# Substitutions at a nanobody interface with a Candida glabrata protein

A site that mixes hydrophobic side chains, charges and exposed backbone requires a binder to cover nonpolar surface without stranding polar groups away from water. The target here was a protein, or possibly one domain of it, encoded on chromosome L of Candida glabrata (Nakaseomyces) strain CBS138. All structures and binding effects were model predictions, and experiments might show otherwise.

Target sequence: MEYKDLLRVSDFIGSTLFIEIDDDRSLQGILVAVDCQMNLLLDHVHEHTKSIGSRTLGLVSVPQYTIKNIKISQAKFNALVDFKKELQRNIV

Starting nanobody: QVQLVEYGGGSVQAGGYLRLSCVASGSGFRIETAGWYRQAPGKERELVASIMFQGLTGYADSVKGRFTISRDNAKNTVYLQMNSLKPEDTAVYYCAALGRGDPDTLYWGQGTQVTVSS

The two are predicted to dock like this:
Amino acid sequence: MEYKDLLRVSDFIGSTLFIEIDDDRSLQGILVAVDCQMNLLLDHVHEHTKSIGSRTLGLVSVPQYTIKNIKISQAKFNALVDFKKELQRNIV
Amino acid sequence: QVQLVEYGGGSVQAGGYLRLSCVASGSGFRIETAGWYRQAPGKERELVASIMFQGLTGYADSVKGRFTISRDNAKNTVYLQMNSLKPEDTAVYYCAALGRGDPDTLYWGQGTQVTVSS
């Protein structure tokens, strides 16, 4: 079964995400919760607006339909994949 | 009843391109994570690309830079753009998906043949 190579969004809880809302605005924050509609709850959120700059927002709920793109570092992504694979092997 | 249906397979010359799509249907089924797998004759099925959101993607090293996975949530559809195709890309390509709110049930499509001739 190949599903150990597929992550769920909840596997990223505790990770820093970089979220693009539109061409001008982006958010950076720590994922703390996901609902079944894939709406995200982020904490320690910083918003960057190209025309204005950055501001701190704290805890932000991000509706899925507003998300243009989500990024995470390749190193963090790979670490999560590896961690999930090791958990699946060690849980019988 | 969940169904995943792949489209867009076929035969092309090396250096060519194809675009695969995977349409998910079923009452209340919405894709959380999807992946494209491929299986060449005599080989094990391998994950080629995966996606949860645009930009939250993973690729096998053998296709990185050439293949792009994307999704359209309104259509409950996942795409694989395959560029600079090589004969070694010849395989049956399968769509697989995890649904929102589901346990760890992985749903599979029937597969679509991609053939790249030199």

Numbering ran sequentially along each chain, without an antibody scheme. Initially, the nanobody's CDR1 and CDR3 loops engaged the target loop around Leu6 and Arg8, while CDR2 reached target Val9, Phe12, Met38 and Ile70. Each trial altered the best nanobody so far, called the parent.

## Trial 1: glutamine 54 to phenylalanine

Phenylalanine replaced Gln54 in CDR2, which had shared a backbone hydrogen bond with target Ile70. The substitution was favored by the calculation and carried forward. The ring lay against target Val9, Met38, Leu40, Gln64, Ile67 and Ile70, taking over some contacts from binder Phe53. It probably buried this largely nonpolar patch better than an amide could.

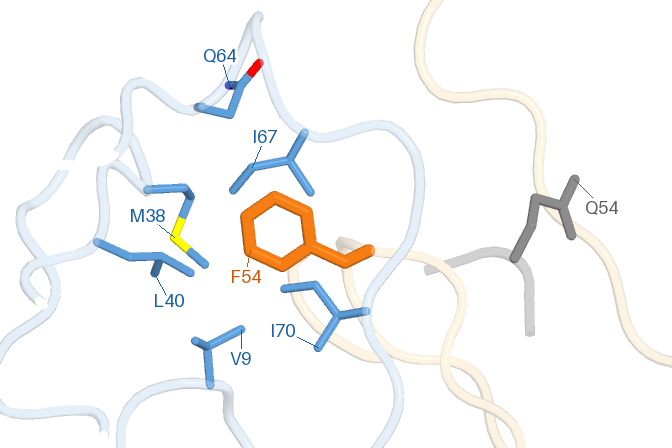
Glutamine 54 (gray, old binder superposed on the new pose) to phenylalanine (orange), among target Val9, Met38, Ile67 and Ile70 (blue). Here and below, any dashes link polar atoms that lie close in one sampled model; the text counts only contacts that most of the models share.

## Trial 2: leucine 56 to phenylalanine, arginine 100 to glutamate, leucine 106 to asparagine

Leu56 in CDR2 had touched target Phe12, Ile72 and Phe77; in CDR3, Arg100 had touched target Met38, and Leu106 target Tyr3. The calculation disfavored the combination, and the parent stayed. Phe56 added target Ile70 and Lys71, and Glu100 still met target Met38, but Asn106 made no steady contact and the framework lost its hold on target Asp5. These losses may have outweighed the gains.

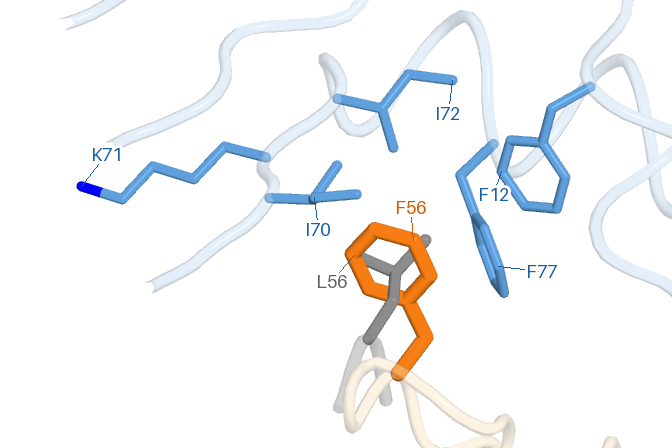
Leucine 56 to phenylalanine, near target Phe12, Ile70, Ile72 and Phe77.

## Trial 3: serine 50 to isoleucine, glycine 101 to alanine

Ser50 in CDR2 had grazed target Leu6, while Gly101 in CDR3 had no steady partner. The pair was strongly disfavored and discarded. Ile50 reached target Leu6, Leu7 and Phe77, but binder Leu47 lost target Asp5 and Leu6, and binder Met52 lost target Leu7. The added bulk may have displaced its neighbors, although Ala101 could also have strained CDR3.

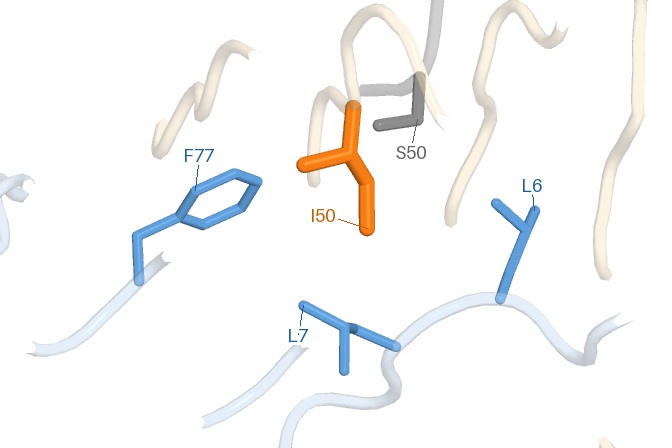
Serine 50 to isoleucine, beside target Leu6, Leu7 and Phe77.

## Trial 4: glycine 35 to phenylalanine, arginine 100 to isoleucine

Gly35 in CDR1 had lain just within reach of target Leu6, and Arg100 against target Met38. The calculation strongly disfavored this variant, leaving the parent unchanged. No reliable pose emerged, so contacts could not explain the result.

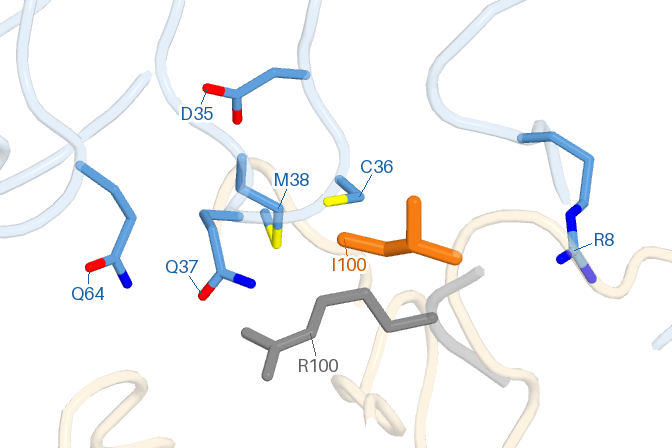
Arginine 100 to isoleucine, with target Arg8, Cys36, Gln37 and Met38.

## Trial 5: leucine 56 to valine, arginine 100 to isoleucine

Valine shortened Leu56, which had met target Phe12, Ile72 and Phe77, and isoleucine replaced Arg100 beside target Met38. Favored by the calculation, this variant became the parent. Val56 retained only target Phe77, while Ile100 contacted target Cys36 and Met38. A nonpolar residue plausibly suited those sulfur-bearing neighbors, though neither substitution was isolated. Tolerance of Ile100 here pointed to Phe35 as the liability in trial 4.

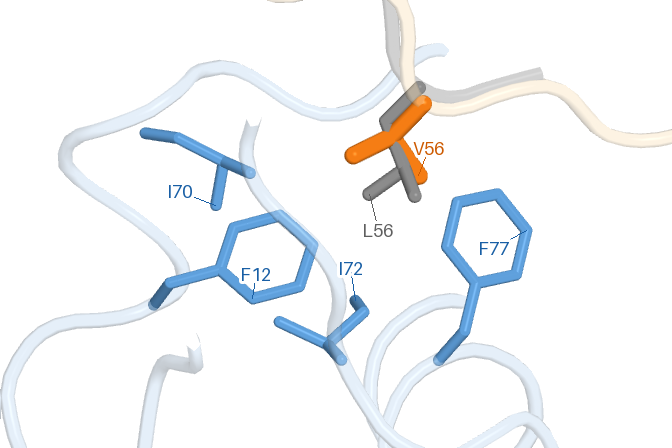
Leucine 56 to valine, near target Phe12, Ile70, Ile72 and Phe77.

## Trial 6: phenylalanine 53 to leucine, leucine 98 to lysine

Phe53 in CDR2 had contacted target Met38 and Gln64, and Leu98 in CDR3 target Leu6 and Arg8. The calculation favored the pair, and both were kept. Leu53 still touched target Met38. Lys98 preserved the leucine's contacts while adding a salt bridge to target Asp5 and a hydrogen bond to the target Leu6 backbone. These bonds may have offset its proximity to positively charged target Lys84, although Leu53 could also have contributed.

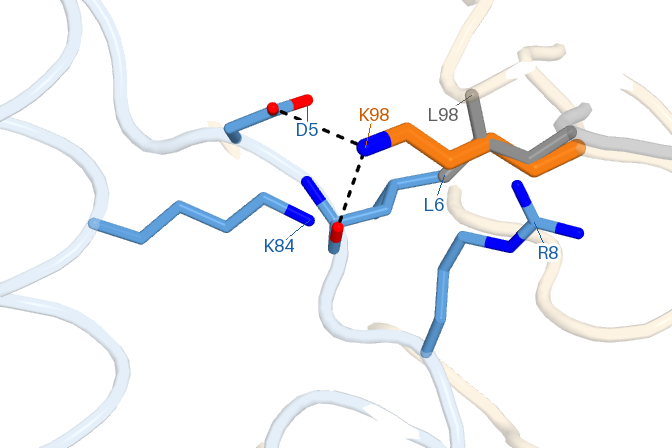
Leucine 98 to lysine, with target Asp5, Leu6, Arg8 and Lys84.

## Trial 7: glycine 35 to threonine, leucine 106 to tyrosine

Both old residues had bordered target Leu6, Gly35 marginally and Leu106 more closely. Their replacement was strongly disfavored and was not retained. The nanobody could not be placed confidently; crowding around target Leu6 was one possible cause.

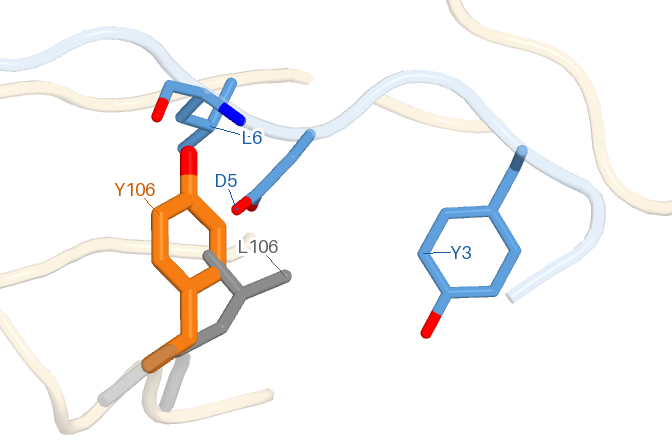
Leucine 106 to tyrosine, superposed on the parent's pose, near target Tyr3, Asp5 and Leu6.

## Trial 8: threonine 33 to serine, methionine 52 to valine, glycine 58 to tyrosine

Thr33 in CDR1 had touched target Leu6 and Leu7, hydrogen-bonding to the latter's backbone. In CDR2, Met52 had spanned target Leu7, Arg8, Val9 and Phe12, and Gly58 had skimmed target Phe77. The calculation strongly disfavored the set, which was dropped. Val52 kept the same partners and Tyr58 met target Lys4 and Phe77, but Ser33 retained only the hydrogen bond and binder Leu47 lost target Leu6. Poorer burial of the target leucines may have contributed.

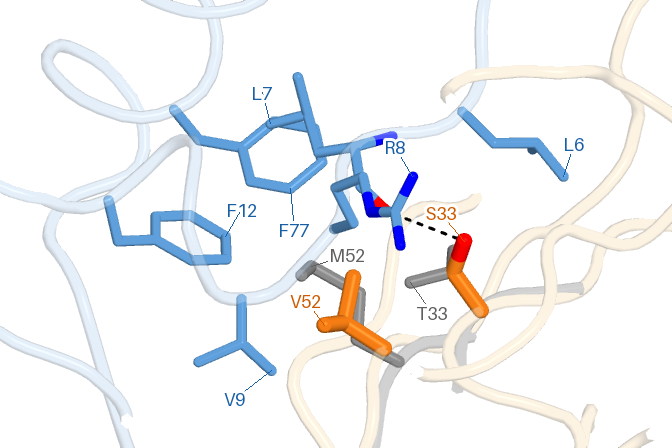
Methionine 52 to valine and threonine 33 to serine, along target Leu6 through Val9 and Phe12.

## Trial 9: glycine 35 to aspartate

Aspartate replaced Gly35, at the edge of target Leu6. This single substitution was strongly disfavored by the calculation, and the parent stood. No dependable pose was found. Since aromatic, polar and acidic replacements had all accompanied this result, lack of room seemed a likelier common cause than charge.

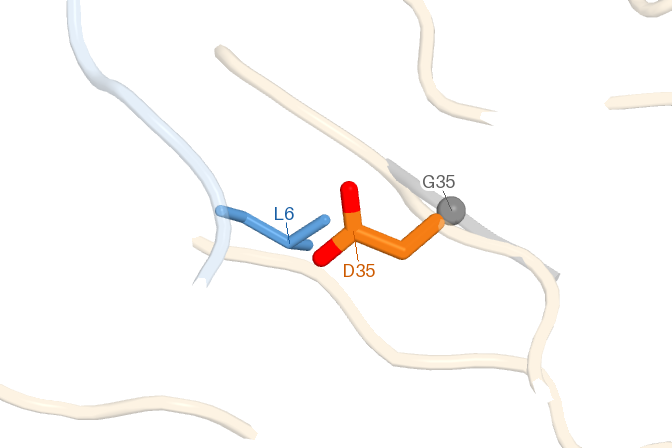
Glycine 35 to aspartate, superposed on the parent's pose, beside target Leu6.

## Trial 10: alanine 34 to glycine, isoleucine 100 to valine, aspartate 102 to glutamate

Ala34 in CDR1 had brushed target Leu6, Ile100 had met target Met38, and the Asp102 backbone in CDR3 had hydrogen-bonded to target Arg8. The calculation favored the combination, which became the parent. Each new residue kept the same interaction, and binder Asp104 came near like-charged target Asp11. The contacts did not explain the gain.

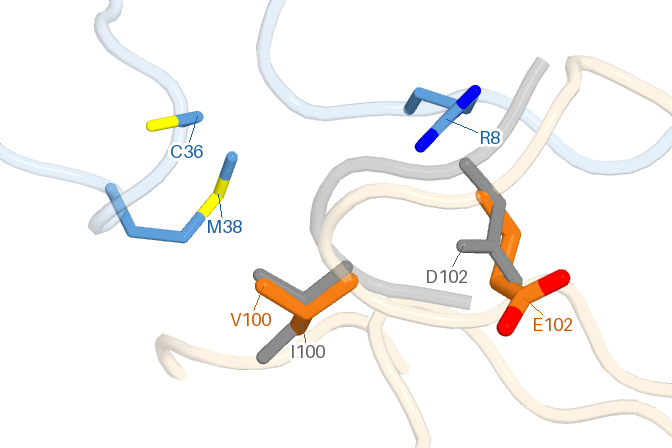
Isoleucine 100 to valine and aspartate 102 to glutamate, with target Arg8, Cys36 and Met38.

## Trial 11: arginine 30 to serine, methionine 52 to histidine

Arg30 in CDR1 had scarcely reached target Gln64, whereas Met52 had covered target Leu7 through Val9 and Phe12. The pair was strongly disfavored and set aside. Ser30 had no steady contact. His52 gained target Phe77 and a hydrogen bond to the target Leu7 backbone, but lost target Val9. A rigid polar ring may have fitted less well than flexible methionine, though its effect was not isolated.

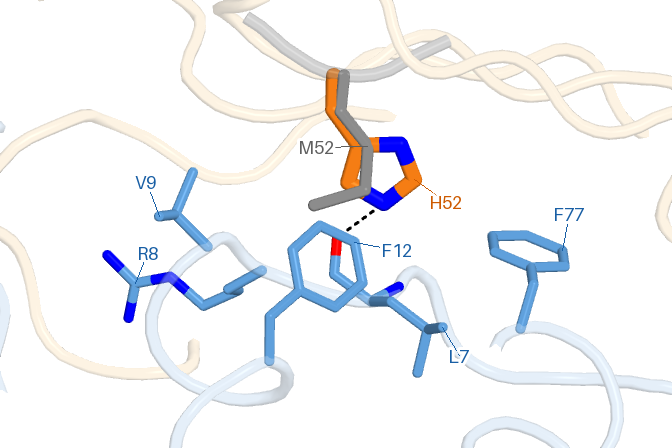
Methionine 52 to histidine, among target Leu7, Arg8, Val9, Phe12 and Phe77.

## Trial 12: phenylalanine 54 to isoleucine

Isoleucine replaced Phe54, which had nestled among target Val9, Met38, Gln64, Ile67 and Ile70. The calculation strongly disfavored the substitution, so phenylalanine remained. Ile54 reached only target Val9 and Ile70 and lacked the backbone hydrogen bond to the latter. Hydrophobicity alone was apparently insufficient without the ring's reach and shape.

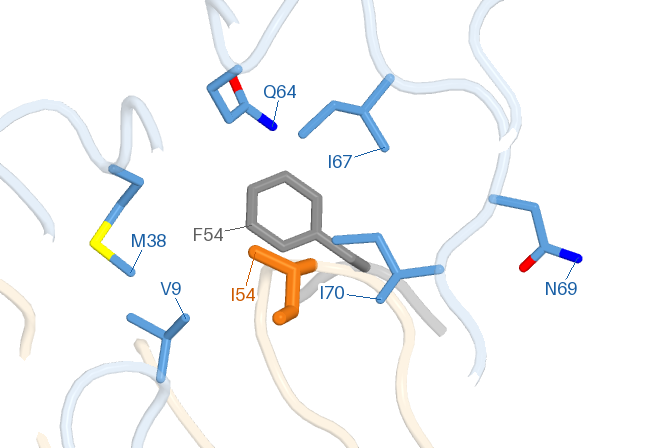
Phenylalanine 54 to isoleucine, among target Val9, Met38, Gln64, Ile67 and Ile70.

## Trial 13: serine 50 to proline, alanine 96 to tyrosine

Ser50 had lightly touched target Leu6 and Phe77, and Ala96 in CDR3 had grazed target Leu6. Strongly disfavored by the calculation, the variant was discarded. Its pose was uncertain; proline might have distorted the backbone, or tyrosine crowded the interface.

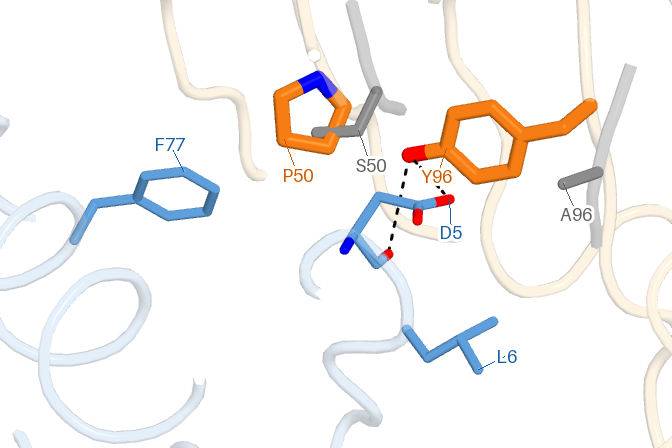
Alanine 96 to tyrosine and serine 50 to proline, superposed on the parent's pose, near target Asp5, Leu6 and Phe77.

## Trial 14: valine 56 to glycine, alanine 97 to glutamate, glycine 99 to alanine

Val56 had contacted target Phe12, Ile70 and Phe77. In CDR3, Ala97 had skimmed target Leu6, and the Gly99 backbone had hydrogen-bonded to target Arg8. This set was strongly disfavored and left behind. Without a trustworthy pose, lost nonpolar contact, added charge and loop strain could not be distinguished.

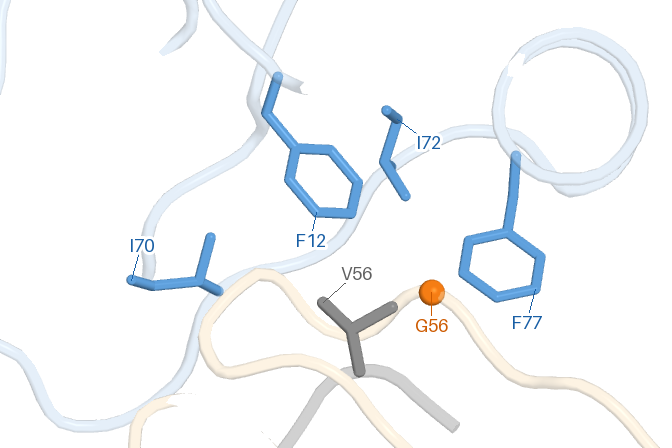
Valine 56 to glycine, near target Phe12, Ile70, Ile72 and Phe77.

## Trial 15: glutamate 32 to arginine, methionine 52 to isoleucine

Glu32 in CDR1 had formed a salt bridge with target Arg8, hydrogen-bonded to the target Val9 backbone and touched target Met38. Met52 had lain along target Leu7 through Val9 and Phe12. The calculation strongly disfavored the pair, and neither was kept. No confident complex resulted; repulsion from target Arg8 was plausible, as was a poor fit of branched Ile52.

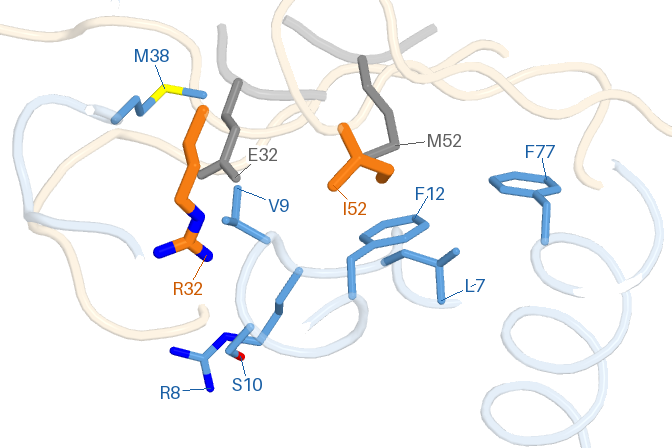
Methionine 52 to isoleucine and glutamate 32 to arginine, with target Arg8, Val9, Phe12 and Met38.

## Trial 16: threonine 57 to alanine, glycine 99 to asparagine, leucine 106 to tyrosine

Thr57 in CDR2 had brushed target Phe77, Gly99 had hydrogen-bonded to target Arg8, and Leu106 had rested against target Leu6. The combination was strongly disfavored, and the parent was retained. The pose was unreliable. Changes at binder positions 99 and 106 had accompanied earlier losses, but neither was tested alone.

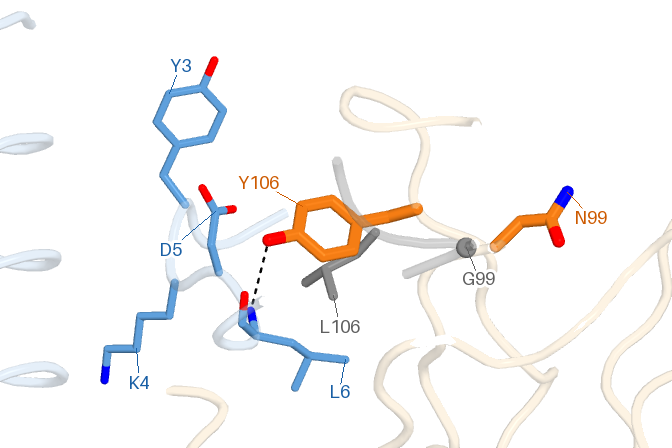
Leucine 106 to tyrosine and glycine 99 to asparagine, with target Tyr3 through Leu6.

## The resulting design

The best design came from trial 10 and was strongly favored by the calculation over the start, with a confidently predicted interface. Its new residues were Gly34, Leu53, Phe54, Val56, Lys98, Val100 and Glu102.

Final nanobody: QVQLVEYGGGSVQAGGYLRLSCVASGSGFRIETGGWYRQAPGKERELVASIMLFGVTGYADSVKGRFTISRDNAKNTVYLQMNSLKPEDTAVYYCAAKGVGEPDTLYWGQGTQVTVSS

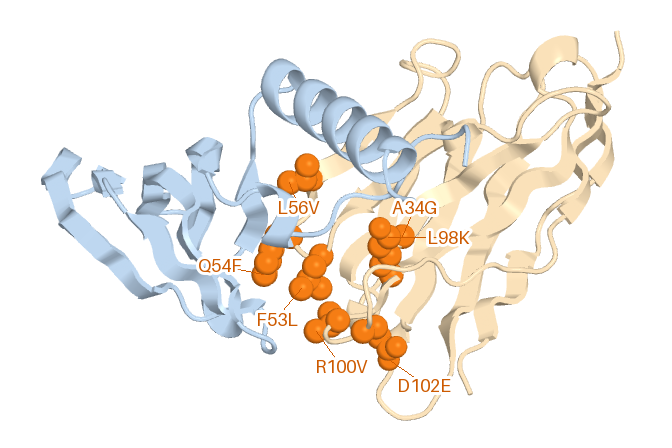
The final complex, with the target pale blue, the nanobody pale orange and side chains differing from the start as orange spheres.

## What the predictions favored

The clearest preference was for phenylalanine at binder position 54, covering the target patch of Val9, Met38, Ile67 and Ile70. Around it, the favored combinations placed modest aliphatic side chains at binder positions 53 and 100, against target Met38, and at 56, against target Phe12 and Phe77.

Along target Asp5 through Val9, the predictions favored complementary charges and hydrogen bonds to the backbone. Binder Glu32 paired with target Arg8, and binder Lys98 with target Asp5, while the backbones of binder Gly99 and Glu102 also held target Arg8. Binder Thr33, Leu47, Met52 and Leu106 supplied nonpolar cover. These roles were inferred from contacts and grouped substitutions, making them less certain.

The predictions argued against replacing binder Gly35 or removing the ring at position 54. More tentatively, they disfavored added bulk near target Leu6, charge reversal at binder position 32, and replacement of binder Met52 or Gly99. New contacts alone did not ensure better predicted binding, particularly when existing ones along the target loop were lost.